Mutating a helical minibinder against an Algimonas DUF952 protein

The starting design is a 67-residue minibinder that lays two helices against its target, a DUF952 domain-containing protein from Algimonas.

Target sequence: MPIDPTPTPSEPAFIYKIFSPADWATFQCDGLTHGSVLDQTDGFIHFSTIGQLQGTLDRHYATAAQIVLAEIDRTALNGSELCWESSRGGALFPHLYGSLPRSALRRHWILRPGSDGRYDVSAIG

Starting design: QDEEEDEEEEKLLKKVLRLYEIIAELLLESGDSNSSLLREAIGPYRMLKKAFREVVERRRRRRRRRQ

The predicted pose of the binder on its target:
């Protein structure tokens, strides 16, 4: 009987990375990224699911003047490096212990906050 | 290095990294995201991020020792 706690194919097909403009430019030029300064300090690249995006933007990007939101094909990543780990409130967040290749990028959006200072990602999902 | 020097270094690096972000924002808005300027700046930007990460970690280690 397989009692395997590791992530399974039932995980979402798409996960999301929020880039600063300079980190986005670096990613496009290099063809891969090891993540932001925060990601590298933590030792893994932070992602969000579609349902986690608004909360992540509200909590951590309230003062950012512009971001690039990248939709990533999870199945294009090395599954042994992608871990679903609990954070605040017990929800599981995707963490990549490795580099993110540009070949995993599906779509992106260049976003600015609305007049209320919040990013609106309701149309993404 | 002493704590005051590390604090000032972190502040300076943060400002320089912010300038890179402003330039990248402008180039992204203009549709010039693959400009030769950005390509030439990638190496220095990467080095600045590494230096910033290193000074932050040095300050964290110094704080832990005092506790």
């Amino acid at each position: 009987m397989p009692i395997d706690p590791t992530p399974t194919p039932s995980e979402p097909a798409f996960i999301y990375k929020i880039f600063s403009p300079a980190d986005w430019a670096t990613f496009q030029c290099d063809g891969l990224t090891h993540g932001s300064v925060l990601d590298q300090t933590d030792g893994f690249i932070h992602f969000s699911t579609i349902g986690q995006l608004q909360g992540t933007l509200d909590r951590h990007y309230a003062t950012a003047a512009q971001i690039v939101l990248a939709e990533i094909d999870r199945t294009a990543l090395n599954g042994s490096e992608l871990c679903w780990e609990s954070s605040r409130g017990g929800a599981l967040f995707p963490h990549l212990y490795g580099s993110l290749p540009r070949s995993a990028l599906r779509r992106h959006w260049i976003l600015r906050p609305g007049s209320d200072g919040r990013y609106d990602v309701s149309a993404i999902g | 290095q002493d704590e005051e020097e590390d604090e000032e270094e972190e502040k300076l690096l943060k400002k320089v990294l912010r300038l890179y972000e402003i330039i990248a924002e402008l180039l992204l808005e203009s549709g010039d995201s693959n400009s030769s300027l950005l390509r030439e700046a990638i190496g220095p930007y990467r080095m600045l991020k590494k230096a910033f990460r290193e000074v932050v970690e040095r300050r964290r280690r110094r704080r832990r020792r005092r506790q």

On the binder's first helix, Glu21 hydrogen-bonds to target Ser20, and Leu28 rests against target Pro21 and Ile110. On the second, Leu38, Ile42 and Phe52 make nonpolar contacts, while Tyr45, Arg46 and Lys49 engage the target's Asp23 and Asp30. All structures and binding effects here are computed predictions, not measurements.

1. What does R39K do on the second helix, where Arg39 has no lasting contact with the target? The design ranks about the same, and the mutation is not kept. Lysine only grazes target Cys29 and preserves the charge, which probably explains why little changes.

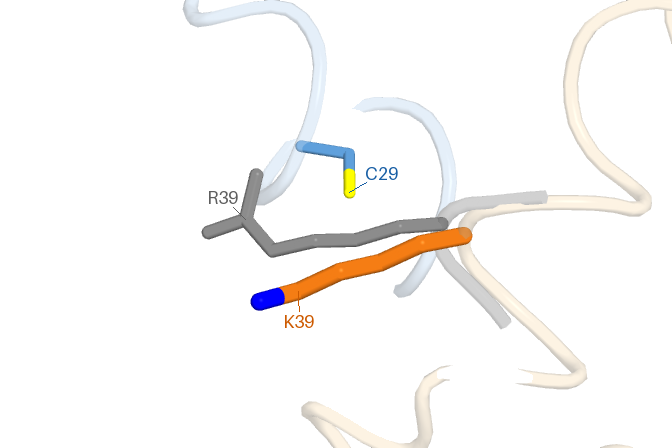
R39K near target Cys29, with the old side chain gray, the new one orange and target residues blue. Only one of the repeated predictions is pictured each time, with dashes for its possible hydrogen bonds; the text follows the consensus of the predictions, so the two can differ.

2. How does R39V fare at that same free position? It ranks lower, and the model finds no reliable placement for the binder. Valine's branched side chain suits helices poorly, so the cost may lie in the binder's own fold.

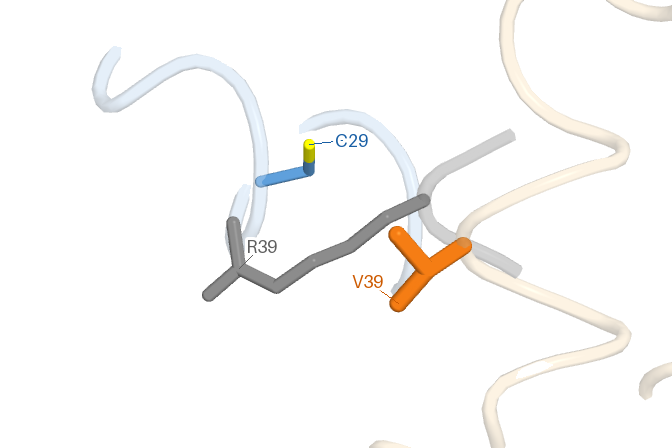
R39V, shown with target Cys29.

3. What happens when L38Y replaces a second-helix leucine lying against target Ala25? It is predicted to improve binding greatly, giving the new best design so far. Tyr38 hydrogen-bonds to the backbone of target Pro21, and the binder shifts: Lys14 and Leu17 reach target Val37, and Ile42 meets target Ala22, which binder Glu21 leaves. The added hydroxyl may favor this new seating.

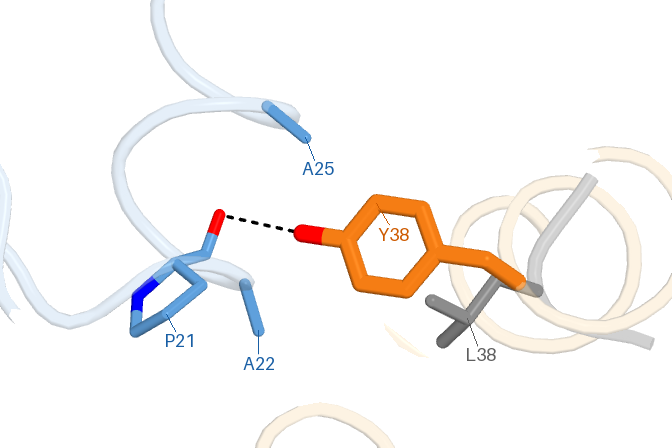
L38Y with target Pro21, Ala22 and Ala25, the old binder overlaid on the new pose.

4. What does K14R/L17G/A24P/E29L do to the first helix? Lys14 and Leu17 touch target Val37, while Ala24 grazes target Ala22 and Glu29 skims target Ala65 and Arg112. The variant ranks far worse and has no dependable pose. Glycine and proline both destabilize helices, a plausible cause, though neither is tested alone.

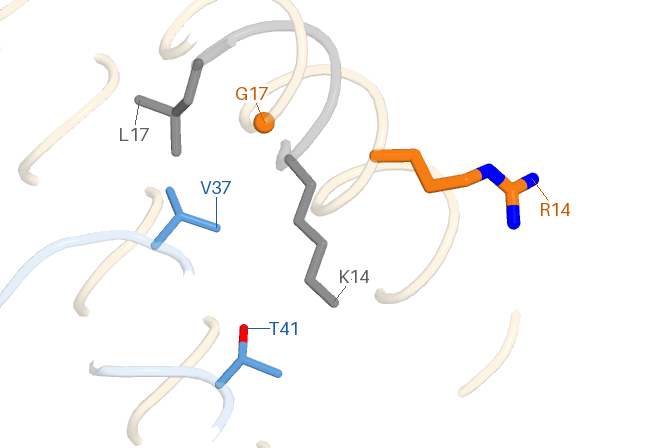
K14R and L17G overlaid on the earlier pose, with target Val37 and Thr41.

5. What about I42K, where the second helix's Ile42 nestles against target Ala22 and Ala25? By the model, this design is much less likely to bind. No convincing complex forms, probably because a charged group is costly to bury against two alanines.

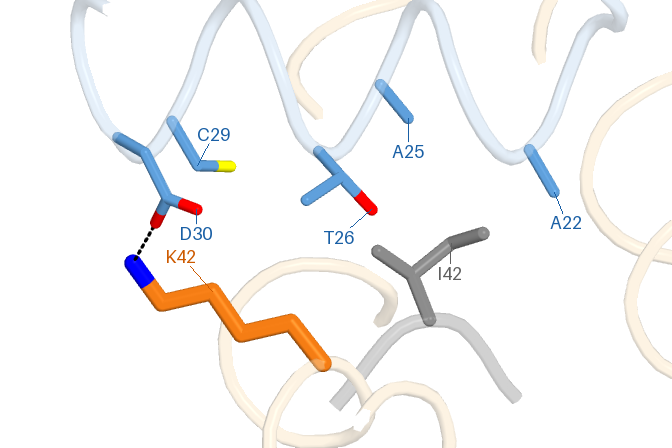
I42K among target Ala22, Ala25, Thr26, Cys29 and Asp30.

6. Does K49R matter, given that Lys49 forms a salt bridge with target Asp23 and a hydrogen bond to the backbone of target Gly35? It is expected to hurt. Arginine keeps both links and adds hydrogen bonds to target Ser36 and Gln40. It also touches target Val37, which binder Leu17 loses. Crowding is possible, but the contacts do not clearly explain the drop.

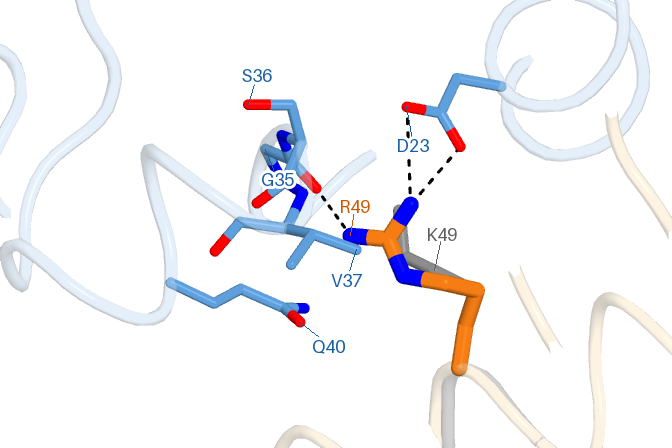
K49R with target Asp23, Gly35, Ser36, Val37 and Gln40.

7. What if I42Y puts a ring where isoleucine meets target Ala22 and Ala25? The design ranks far lower. Tyrosine lies against target Ala25, Thr26 and Cys29 and bonds to the Thr26 backbone, but binder Glu21 loses its hydrogen bond to target Ser20. The ring may be too large to preserve the fit.

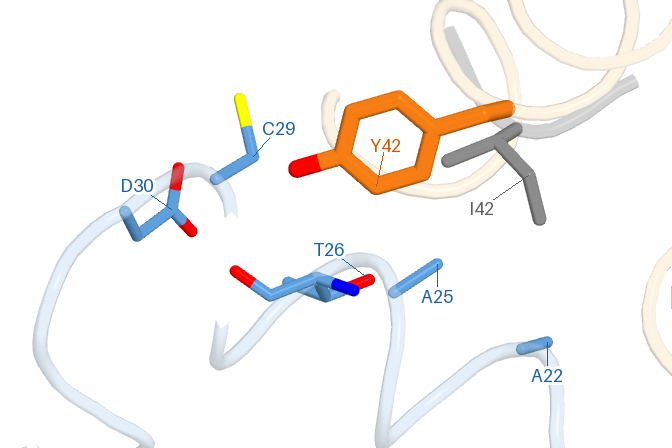
I42Y beside target Ala22, Ala25, Thr26 and Cys29.

8. How does K14H affect the first helix, where Lys14 leans on target Val37? It is predicted to impair binding. Histidine still reaches that valine, but binder Ile42 loses target Ala22, suggesting that the shorter, stiffer side chain alters how the helices sit.

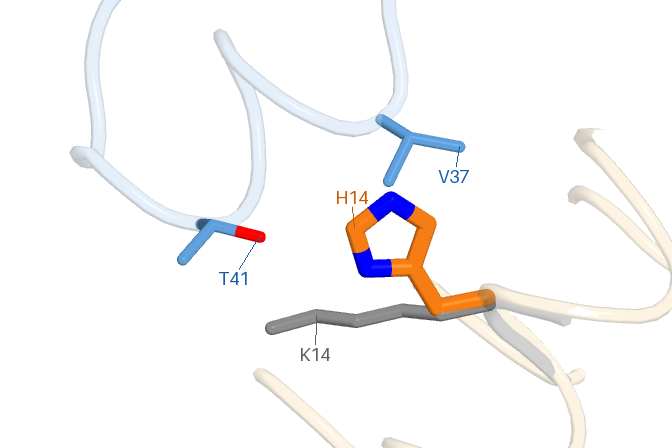
K14H near target Val37 and Thr41.

9. What comes of L28N/E29M/Y38M/Y45R? Leu28 and Tyr38 contact target Pro21, Glu29 skims target Ala65 and Arg112, and Tyr45 covers target Ala22 while hydrogen-bonding to target Asp23. The set is expected to hurt badly, and the binder's position becomes uncertain. Disturbing several neighboring contacts at once is a likely reason, but no single mutation can be blamed.

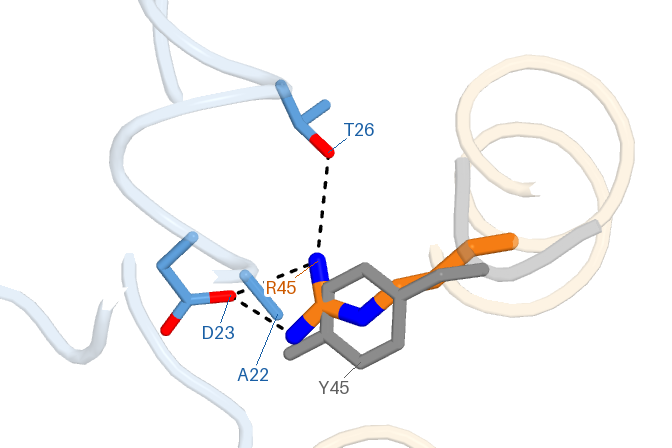
Y45R with target Ala22, Asp23 and Thr26.

10. What follows when E29Q removes the charge from a glutamate that only brushes target Ala65 and Arg112? The ranking is essentially unchanged, and Glu29 stays. Gln29 settles against target Ala65 and binder Glu25 bonds to that residue's backbone, while binder Ile42 loses target Ala22. The gains and losses may cancel.

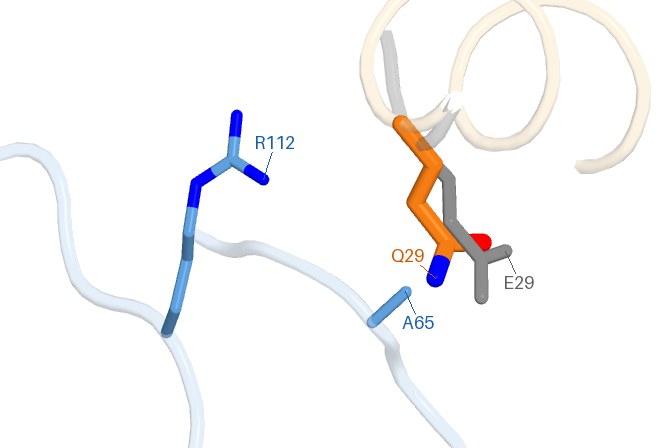
E29Q beside target Ala65 and Arg112.

11. How does E29L/D32L/R53Y/R65A compare? Glu29 brushes target Ala65 and Arg112, Arg53 lies against target His34 and Gln40, and neither Asp32 in the loop nor Arg65 holds a contact. The variant ranks higher and becomes the best design so far. Leu29 and Glu25 now rest on target Ala65, with Glu25 bonding to its backbone. Tyr53 keeps arginine's partners, and Leu32 and Ala65 remain free. Better packing at the edges may help, though the credit belongs to the set.

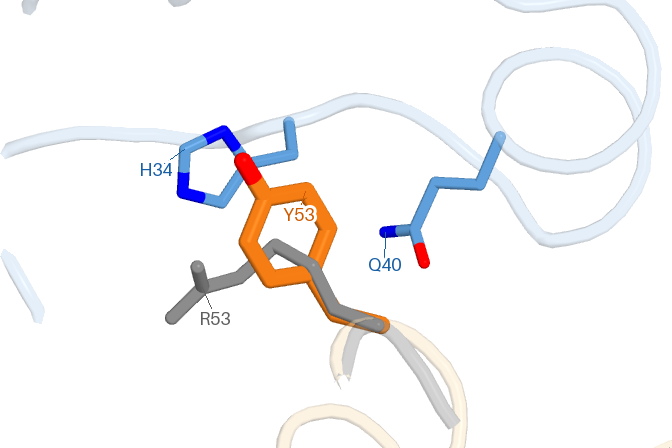
R53Y with target His34 and Gln40.

12. What does I42L change by moving one methyl group in the side chain facing target Ala22 and Ala25? It is predicted to impair binding severely. Leucine keeps only target Ala25, and binder Glu21 lets go of target Ser20. With lysine and tyrosine also disfavored, this spot seems to need isoleucine's shape as well as its nonpolar character.

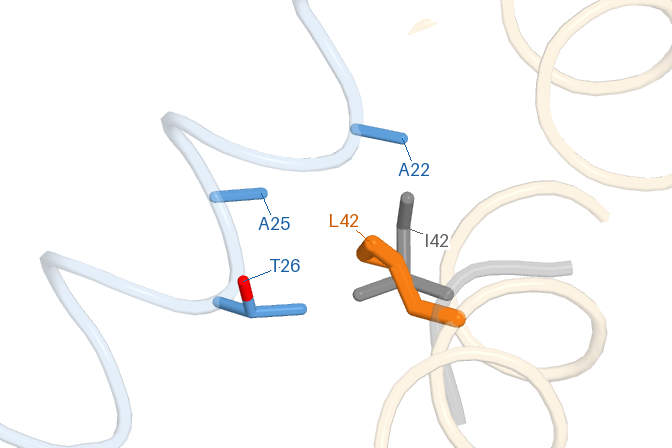
I42L near target Ala22, Ala25 and Thr26.

13. Where does L28I/Y38M/K50F/Y53V land? Leu28 touches target Pro21, Tyr38 now only grazes target Pro21 and Ala25, Lys50 is free, and Tyr53 meets target His34 and Gln40. The variant ranks about level and is not adopted. Ile28 adds target Ile110, Met38 rests on target Ala25, Val53 touches target Val37 and Gln40, and Phe50 stays free. The first helix gives up target Val37 for more contact with target Pro21 and Ala22, apparently an even trade.

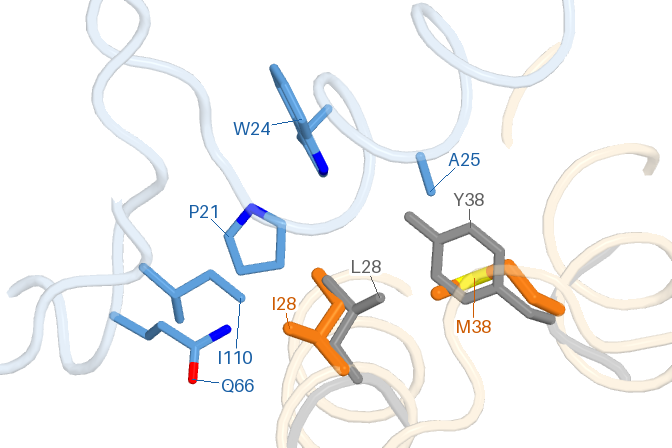
L28I and Y38M with target Pro21, Ala25 and Ile110, the old binder overlaid on the new pose.

14. What does Y45V/R46A/K49Y/V56S do to the second helix? Tyr45 and Lys49 bond to target Asp23, Arg46 pairs with target Asp30, and Val56 skims target Gln40. The model finds this design far less likely to bind and cannot place it with confidence. Removing the partners of both aspartates together is a likely cause.

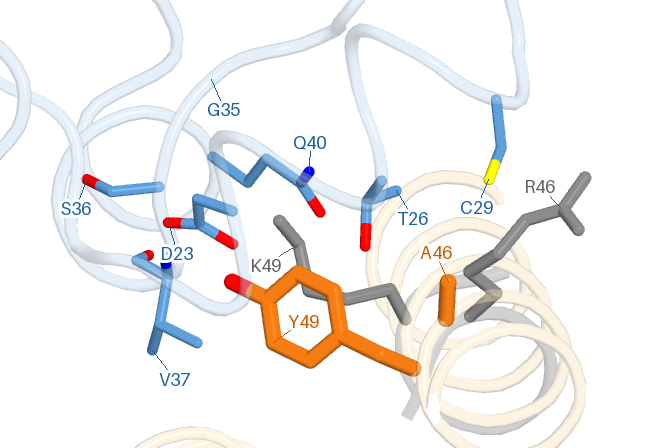
R46A and K49Y overlaid on the earlier pose, with target Asp23, Thr26, Cys29 and Gly35.

15. Does E10Y make a difference early in the first helix, where Glu10 hardly reaches target Thr41? It ranks far worse. Tyrosine makes the same faint contact, and binder Glu21 loses its bond to target Ser20. The local contacts do not explain so large an effect.

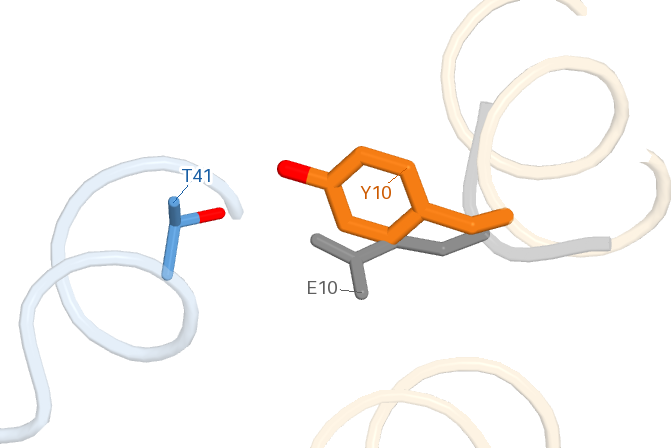
E10Y near target Thr41.

16. How does E10S/L29M/Y45R/R46S turn out? Glu10 grazes target Thr41, Leu29 touches target Ala65, and Tyr45 and Arg46 engage target Asp23 and Asp30, respectively. These mutations are expected to hurt greatly, and no reliable pose emerges. Each set that replaces Tyr45 has fared this way, which suggests that its ring and hydroxyl matter, although none isolates it.

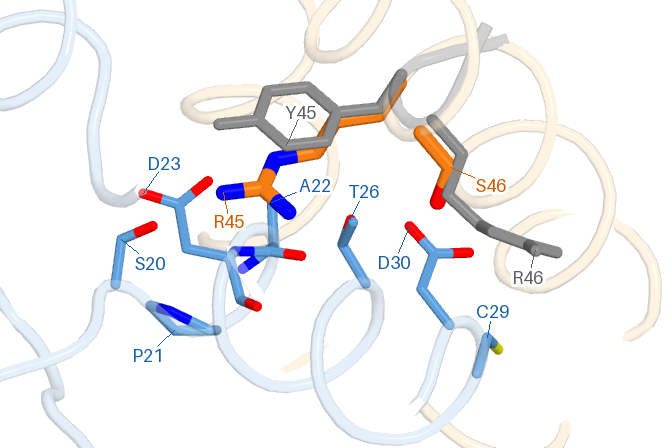
Y45R and R46S overlaid on the earlier pose, with target Ala22, Asp23, Thr26 and Asp30.

17. What if K49E reverses the charge of the lysine linked to target Asp23 and Gly35? The design ranks much lower, with no trustworthy placement. Glutamate probably repels the aspartate, and it cannot donate lysine's hydrogen bond to the target backbone.

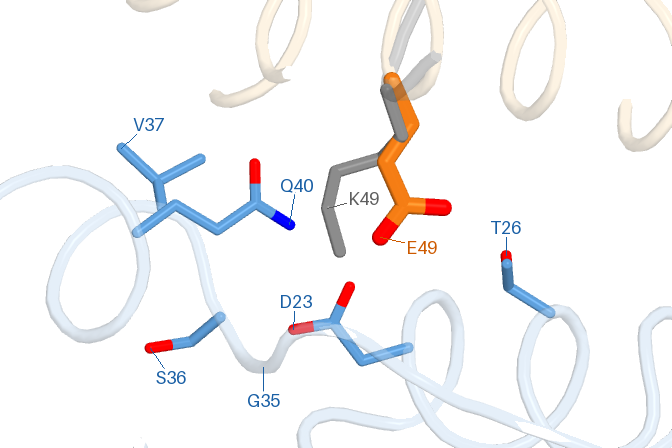
K49E overlaid on the earlier pose, with target Asp23, Gly35 and Val37.

18. What is the effect of F52L, where the second helix's Phe52 spans target Val37 and Gln40? It is predicted to impair binding sharply. Leucine keeps only target Val37, which binder Lys14 and Leu17 both lose. The ring may support this cluster, though step 13 loses the same first-helix contacts without a net penalty.

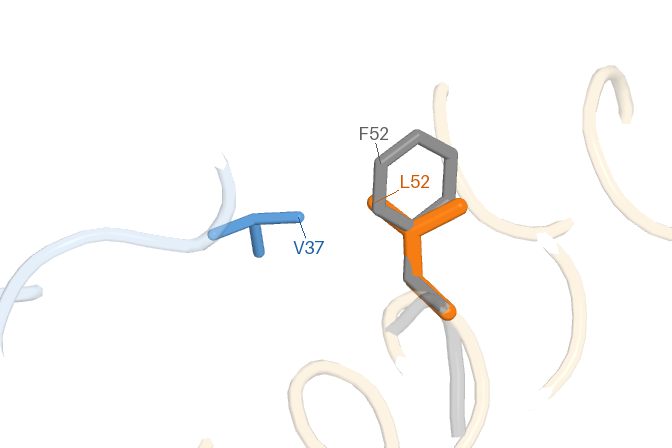
F52L with target Val37, the old binder overlaid on the new pose.

19. How does the same mutation fare within L28A/R46A/F52L/Y53R? Besides Phe52's contacts, Leu28 touches target Pro21, Arg46 meets target Thr26, Cys29 and Asp30, and Tyr53 lies on target His34 and Gln40. The variant ranks about the same as the best design so far and is not kept. Ala28, Leu52 and Arg53 retain target Pro21, Val37 and His34, respectively, while Ala46 only grazes target Thr26. Binder Glu21 loses target Ser20, but binder Lys14 gains a hydrogen bond to target Thr41. That may compensate, so the cost of F52L seems to depend on its surroundings.

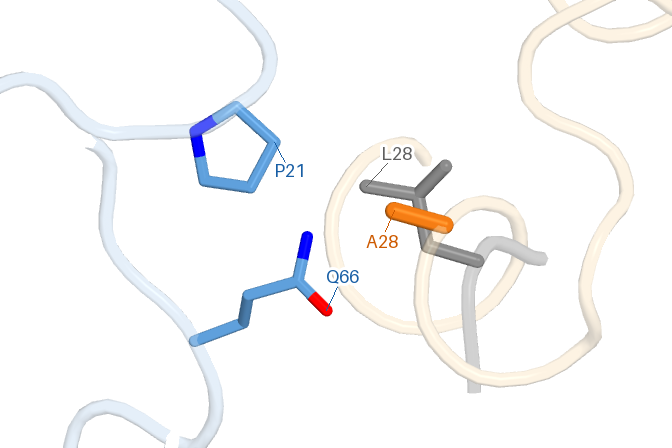
L28A beside target Pro21 and Gln66.

The best design overall combines steps 3 and 11 as E29L/D32L/L38Y/R53Y/R65A. It ranks far higher than the start, and its interface is predicted with confidence.

Final design: QDEEEDEEEEKLLKKVLRLYEIIAELLLLSGLSNSSLYREAIGPYRMLKKAFYEVVERRRRRRRARQ

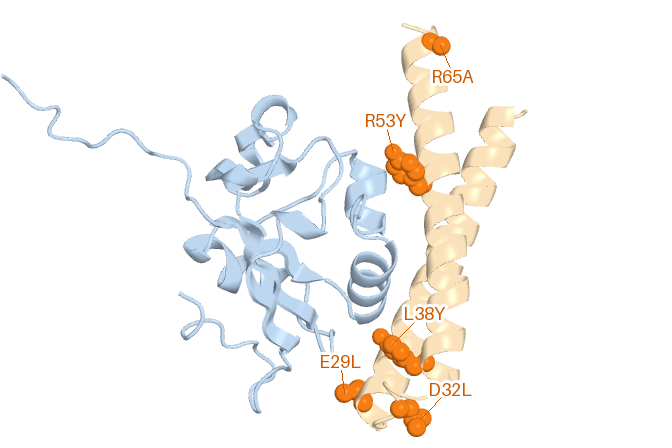
The final complex, with the target pale blue, the binder pale orange and side chains that differ from the start as orange spheres.

Against this target, the predictions favor an interface carried by the binder's second helix: isoleucine at 42 against target Ala22 and Ala25, tyrosine at 45 and lysine at 49 bonding to target Asp23, and phenylalanine at 52 over target Val37 and Gln40. Tyrosine at 38 brings the largest predicted gain, although it, Phe52 and Arg46 can each be replaced in certain combinations. On the first helix, the favored design has Lys14 and Leu17 against target Val37, Glu21 bonded to target Ser20, and nonpolar side chains at 28 and 29 against target Pro21 and Ala65.

The predictions disfavor charge, extra bulk or different branching at binder position 42, glutamate or even arginine at 49, histidine at 14, tyrosine at 10 and, probably, residues that weaken either helix. They appear to reward a well-seated pair of helices more than added contacts alone.